Acyl carrier protein from the Burkholderia cepacia complex presents a surface on which carboxylates lie beside exposed hydrophobic side chains. Covering a nonpolar group is favorable, but stripping water from a neighboring charge is costly, and a binder must reconcile the two.

The target sequence is: MDTIKKIINEISETEIDFELTDEIKLADDLHFDSLKYIDLLVFLESETGISISEEEMTQIKTIGDLRNLLQAKA

The starting minibinder, 80 residues long, is: SVEEYLSGLSPDFRRFMLRILRVEKSLTGFSSLEEAFAFFAEDPEKLEPRLLRLARRMGLDEKDVEKVVEALREYYRARQ

Here is the predicted structure of the unmutated complex.
Amino acid sequence: MDTIKKIINEISETEIDFELTDEIKLADDLHFDSLKYIDLLVFLESETGISISEEEMTQIKTIGDLRNLLQAKA
Amino acid sequence: SVEEYLSGLSPDFRRFMLRILRVEKSLTGFSSLEEAFAFFAEDPEKLEPRLLRLARRMGLDEKDVEKVVEALREYYRARQ
């Protein structure tokens, strides 16, 4: 399973039944609000041990942005 | 001030709440953390179960969730 899809399924508490392409927007398409963004941050820090600033988190607007962040932190 | 309303929280929970407020401010284009705090004060009972879920995931003191809800309600009443 794609790591990104696993993370999004966990935060959304549902299994996304469509392809998570890089242009999918977290806020507009997946309906993330501040608490889901924080939940994502907490989950990422818990699973990977990386530290993500609030500034970095709010720069993540799409699945592609999330993928790029994870690659940069890896 | 927002800091005064959060002063009764443990240091870890206070940092957590400030993180939430900063992210909300950035997402909505608010000019201050107080505007984000006021936004949450519109319906603190809707926020409460979501904070409990996150506090449990982070291992934070769940009693501080109730203090946040009380602070939001006090903030709202002061603005009436």

All structures and binding outcomes here are computed, not measured. Each round makes substitutions in the reference, the best design so far. Target residues are always labeled as such, and all others belong to the binder, which initially docks through helices 2 and 4.

Round 1 makes R19K/R57K, which basically pushes predicted binding nowhere. On helix 2, K19 loses arginine's salt bridge to target E54 but rests against target I38 and E54. On helix 4, K57 keeps the bridge to target D39 and leaves target V42. Preserving both positive charges may explain the tolerance. The starting design remains the reference.

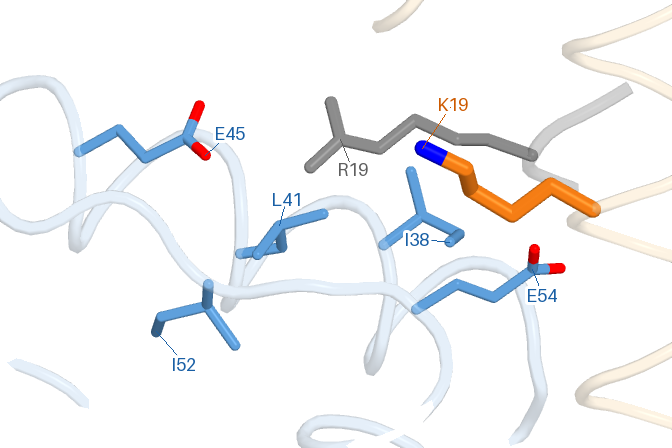
R19K near target I38 and E54, with the old side chain gray, the new one orange and target residues blue. The close-ups each come from a single predicted structure, whose polar contacts are dashed; the discussion ignores those that don't recur across predictions.

In round 2, F16E/I20H/E24W renders the modeled binder far less sticky toward the target. In the reference, F16 grazes target I38, I20 lies against target L35, and E24 hydrogen-bonds to target S34. The variant cannot be placed reliably, so its contacts are unknown. Exchanging two nonpolar groups for polar ones while adding a bulky indole plausibly spoils this face of helix 2.

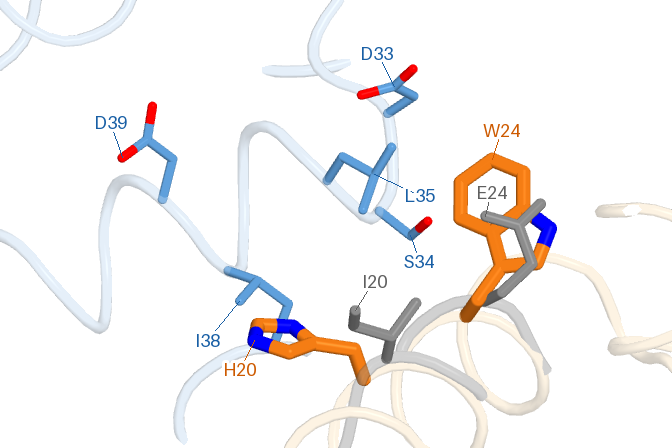
I20H/E24W laid onto the reference pose, near target S34 and L35.

Round 3, F16L/S26Q/L54I: a better predicted binder. L16 has no stable contact, while the longer Q26 settles against target T58, which serine only brushed. On helix 4, I54 stays beside target D39 and trades target I38 for target V42. Glutamine's reach or isoleucine's branching could help, but their effects cannot be separated. All three substitutions enter the reference.

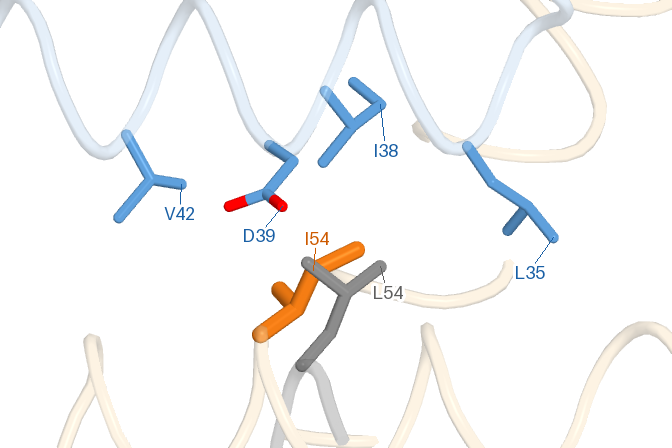
L54I among target I38, D39 and V42.

In round 4, R19K/E24A pushes predicted binding downward. K19 takes up target E45 and the backbone of target I52 in place of arginine's bridge to target E54. A24 cannot supply the hydrogen bond to target S34, and the pose shifts. Losing that polar anchor may contribute, and the pair is discarded.

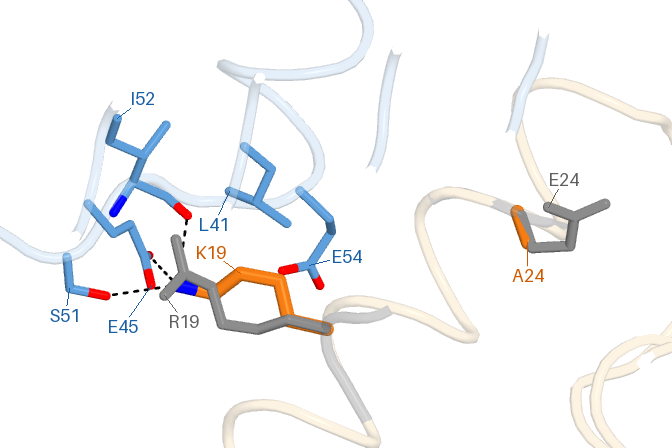
R19K/E24A with the old binder laid onto the new pose, near target E45, I52 and E54.

In round 5, R22G leaves the modeled binder about as sticky as before. Glycine removes a salt bridge from helix 2 to target E54, while R50 gains one with target D33. The lost bridge appears dispensable or compensated, and the reference stands.

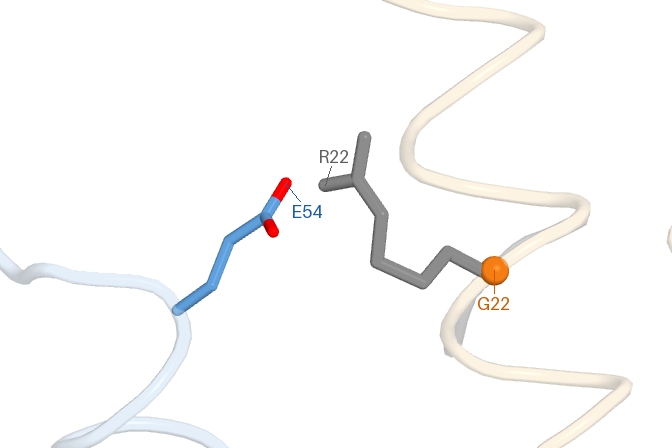
R22G beside target E54.

Round 6, F40Y/E42R: a better binder by prediction. Both positions lie on helix 3. F40 rests on target L35, whereas Y40 only skims target S34 and L35, and position 42 has no lasting contact before or after. The direct contacts do not explain the gain, although reversing a negative charge could suit this acidic target. Both substitutions are kept.

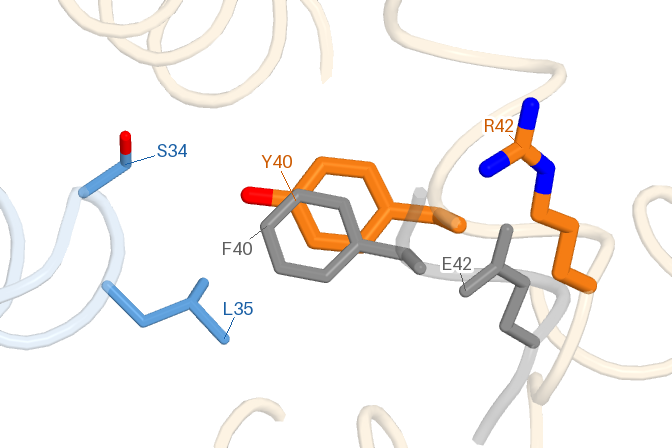
F40Y/E42R with target S34 and L35.

Round 7 makes L27F/R50V/R53E, which is expected to push binding downward. F27 adds contact with target D33, but V50 gives up the salt bridge to that residue. R53, on helix 4, bridges target E10, E13 and D39, whereas E53 sets a negative charge near target D39. Replacing attraction with repulsion is a likely cost.

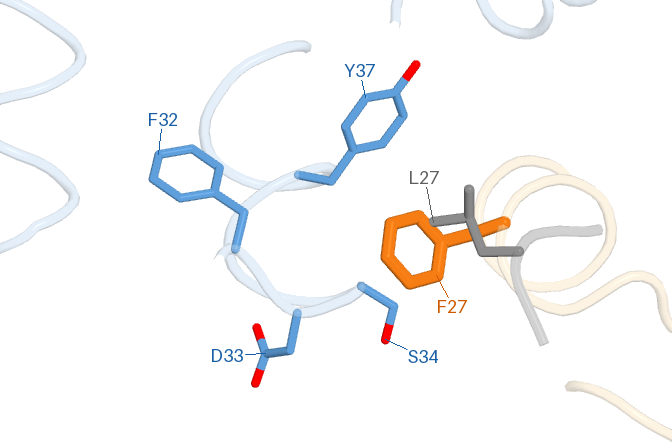
L27F beside target D33, S34 and Y37.

In round 8, R22K/Q26T/I54D makes the binder far less sticky in the model. K22 leans on target E54, and T26 touches target T58 without glutamine's hydrogen bond. D54 replaces packing against target I38 and D39 with a carboxylate close to the latter. Crowding two acids together probably incurs both desolvation and repulsion.

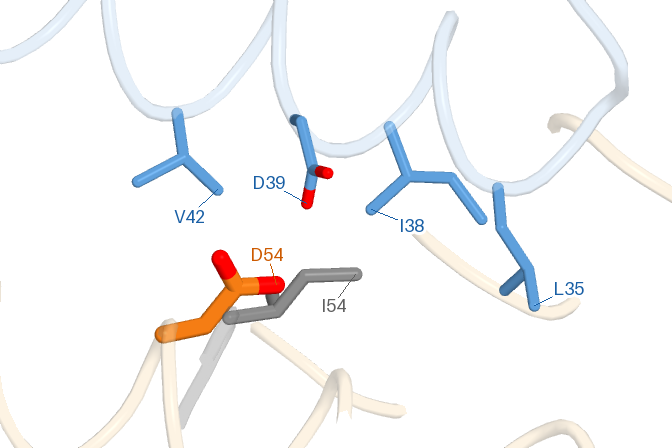
I54D near target I38 and D39.

Round 9, R53K/I54L: a worse predicted binder. K53 retains bridges to target E13 and D39 but loses both the side chain and backbone of target E10. L54 meets the same partners as isoleucine. Arginine's broad guanidinium may serve this acidic cluster better than lysine's single amine, though altered branching at 54 could also matter.

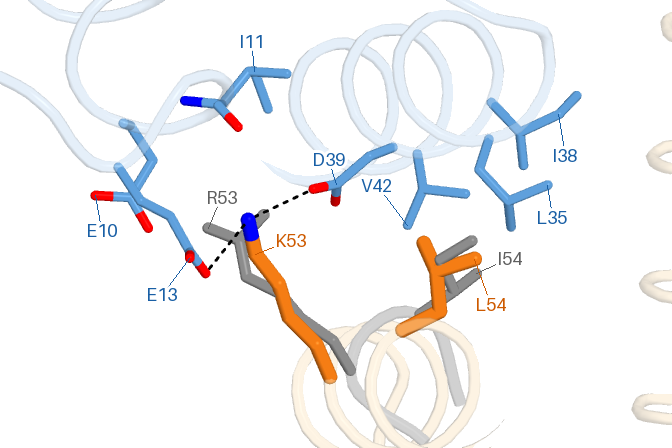
R53K/I54L near target E10, E13, I38 and D39.

In round 10, Y40L basically pushes computed binding downward. Tyrosine lightly touches target S34 and L35, leucine reaches only the latter, and I54 slips off target I38. This single substitution shows a preference for tyrosine over leucine, although such faint contacts leave the reason uncertain.

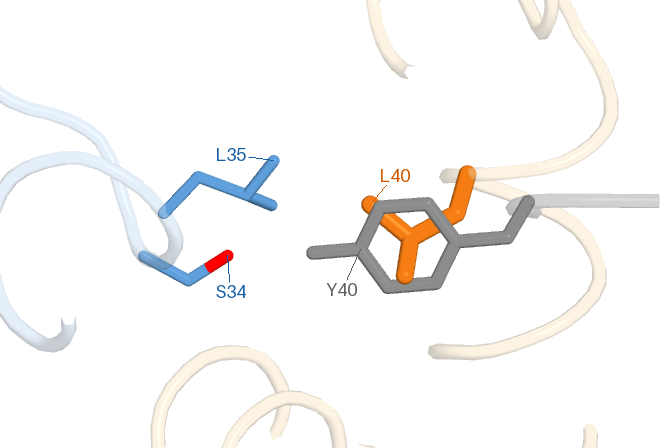
Y40L beside target S34 and L35.

In round 11, V23A/R50K renders the modeled binder neither clearly more nor less sticky. The smaller A23 keeps target I38, leaves target S34 and T58, and finds target M57. K50 pairs with target E13 and D39 instead of target D33. New partners seem to offset the old, and neither substitution is retained.

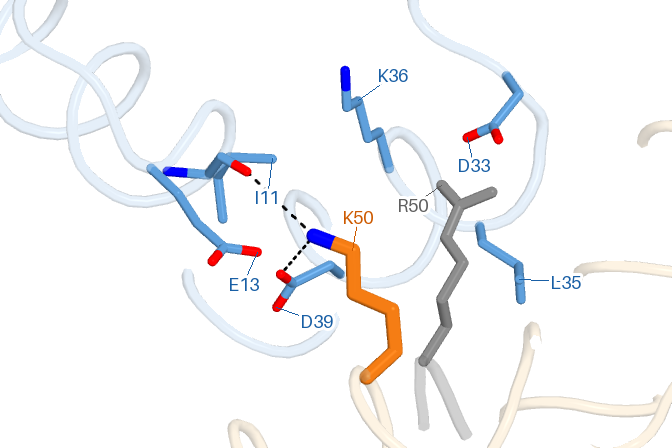
R50K among target E13, D33 and D39.

Round 12, R22I: essentially no change in predicted binding. R22 now only grazes target E54, and isoleucine fits against it more closely. Elsewhere, R50 loses its bridge to target D33, perhaps canceling any benefit. The round 6 design remains the reference.

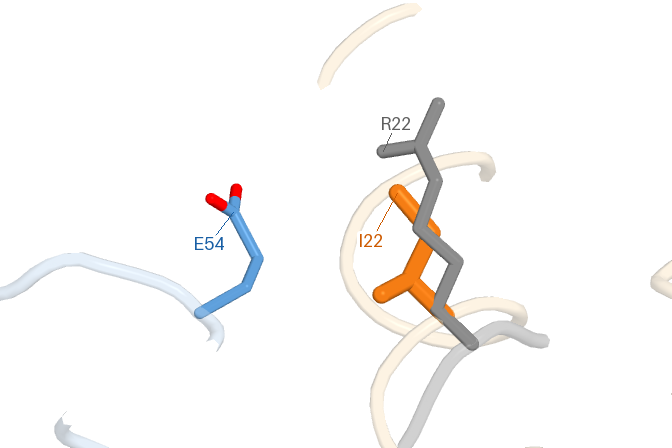
R22I beside target E54.

Round 13 makes R19K/E24Q/L27F, which drives predicted binding down. R19 bridges both target E45 and E54, but K19 holds only the former. Q24 preserves the hydrogen bond to target S34, while F27 exchanges target Y37 for target D33. Since lysine at 19 is tolerated in round 1, its cost, if any, probably depends on its surroundings.

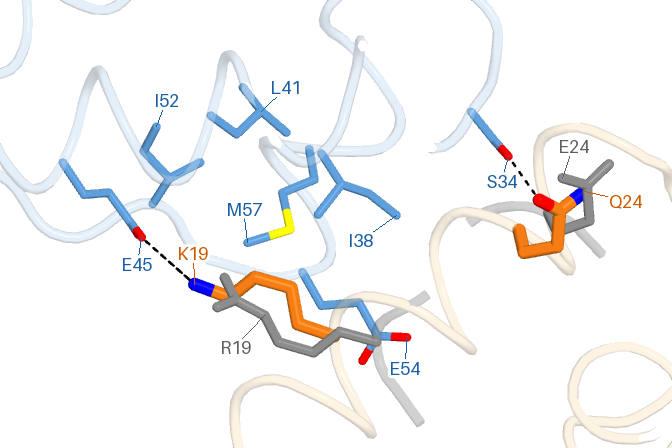
R19K/E24Q near target S34, E45 and E54.

In round 14, R22I/F39S renders the modeled binder stickier toward the target. Where arginine made only glancing contact, I22 lies against target E54 and M57, and nearby R15 gains a bridge to target E54. Position 39, on helix 3, has no persistent target contact in either form. Because R22I alone is neutral, F39S appears to contribute indirectly, perhaps by adjusting how the helices sit. Both join the reference.

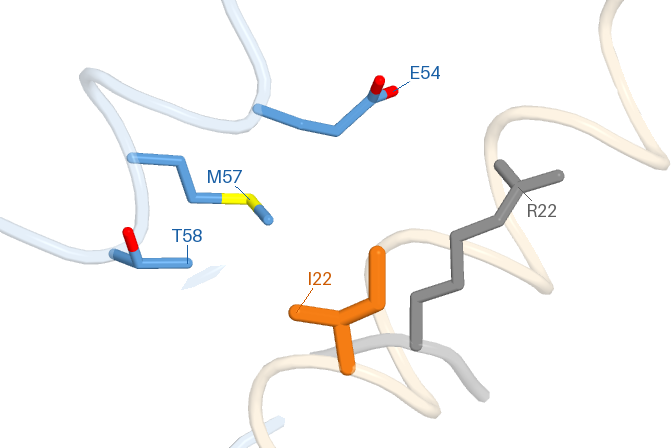
R22I with target E54, M57 and T58.

Round 15, L16A/R53V/R57N: a worse binder in the prediction. A16 loses a slight touch on target I38. V53 nestles among target I38, D39 and V42, and N57 hydrogen-bonds to target E45. These contacts apparently fail to repay the loss of the arginines' bridges to target E10, E13 and D39.

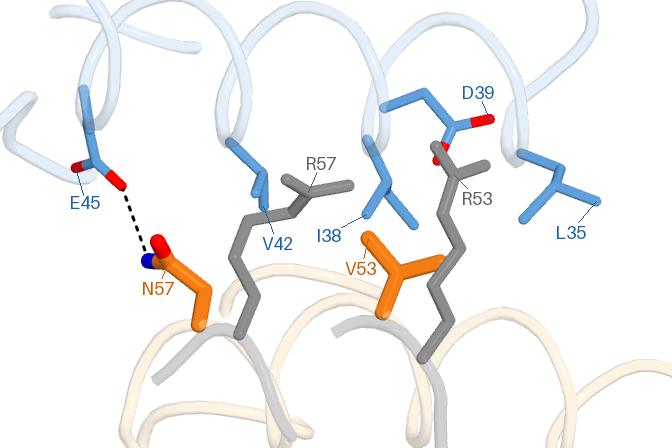
R53V/R57N with the old binder laid onto the new pose, near target D39, V42 and E45.

In round 16, R19G/E24N/Q26N pushes predicted binding sharply downward. Glycine forfeits bridges to target E45 and E54 and a hydrogen bond to the backbone of target I52. N24 and N26 scarcely reach target S34 and T58, respectively, and both hydrogen bonds disappear. Shortening three side chains together seems to loosen much of helix 2 from the target.

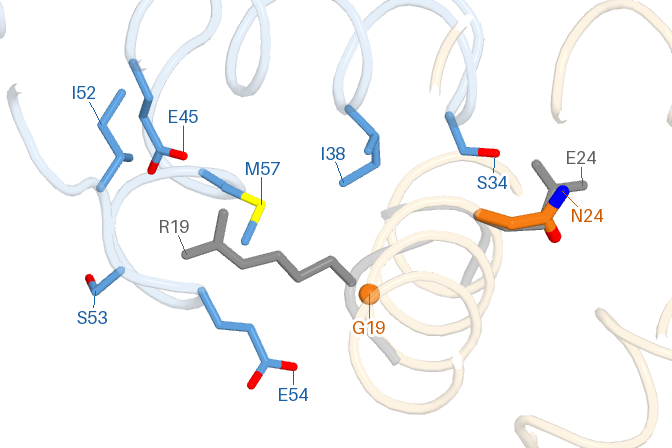
R19G/E24N near target S34, E45, I52 and E54.

In round 17, R15H/L47Y is predicted to leave the binder far less sticky. On helix 2, the shorter, mostly neutral H15 loses the bridge to target E54. On helix 4, Y47 still contacts target L35, though its larger ring may fit less comfortably than leucine. Either change could account for the drop.

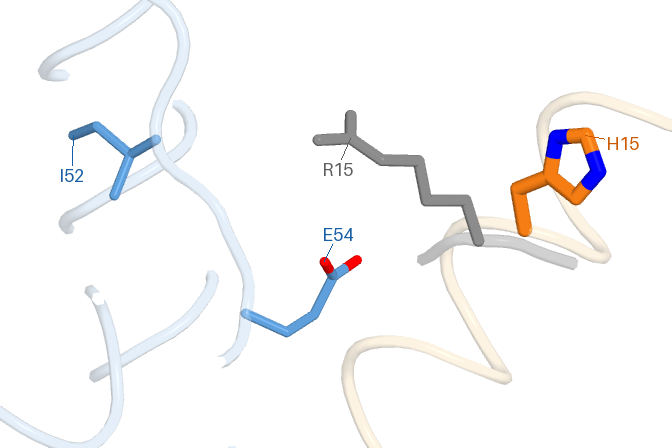
R15H near target I52 and E54.

Round 18, L18R: a better predicted binder, and the new reference. L18, on helix 2, has no stable partner on the target, whereas R18 lies along target E54 and forms a salt bridge with it. R15 and R19 release that residue and are both paired with target E45. The added arginine plausibly spreads positive charge more effectively across the two acids.

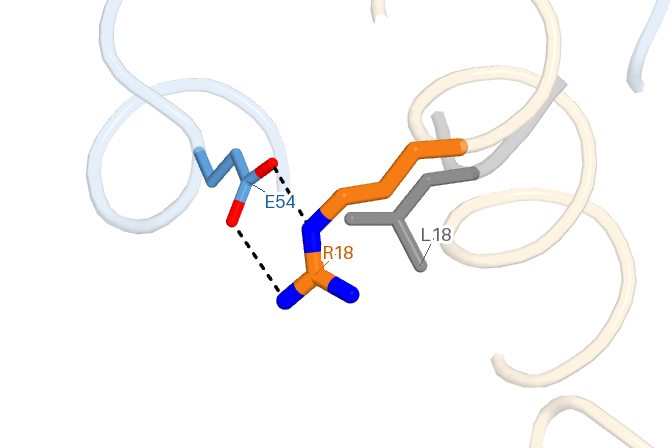
L18R beside target E54.

The best design overall carries F16L/L18R/R22I/S26Q/F39S/F40Y/E42R/L54I. It is predicted to bind far better than the start, with a confidently modeled interface.

Its sequence is: SVEEYLSGLSPDFRRLMRRILIVEKQLTGFSSLEEAFASYARDPEKLEPRLLRIARRMGLDEKDVEKVVEALREYYRARQ

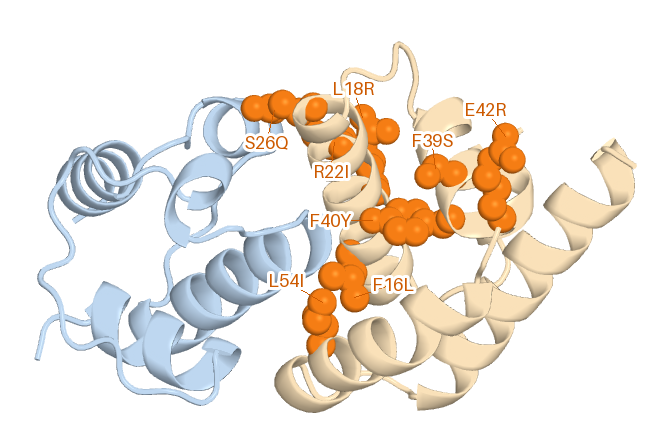
The final complex, with the target pale blue, the binder pale orange and side chains that differ from the start as orange spheres.

The predictions favor a nonpolar center flanked by positive charge. I20, I22, V23 and L27 on helix 2, with L47, I54 and M58 on helix 4, cover the patch around target L35, Y37, I38, V42 and M57. On one flank, arginines at 15, 18 and 19 meet target E45 and E54. On the other, R50 and R57 meet target D33 and D39, and lysine can be tolerated at either position. Arginine also appears preferable at 53, although it has no lasting contact in the final model. E24 and Y40 supply hydrogen bonds to target S34, and Q26 is long enough to reach the backbone of target T58.

The predictions disfavor acids at 53 or 54 facing target D39, leucine in place of Y40, and shortening several polar anchors at once. Most of these preferences come from combined substitutions, so they describe the chemistry of each region more securely than the worth of any single residue.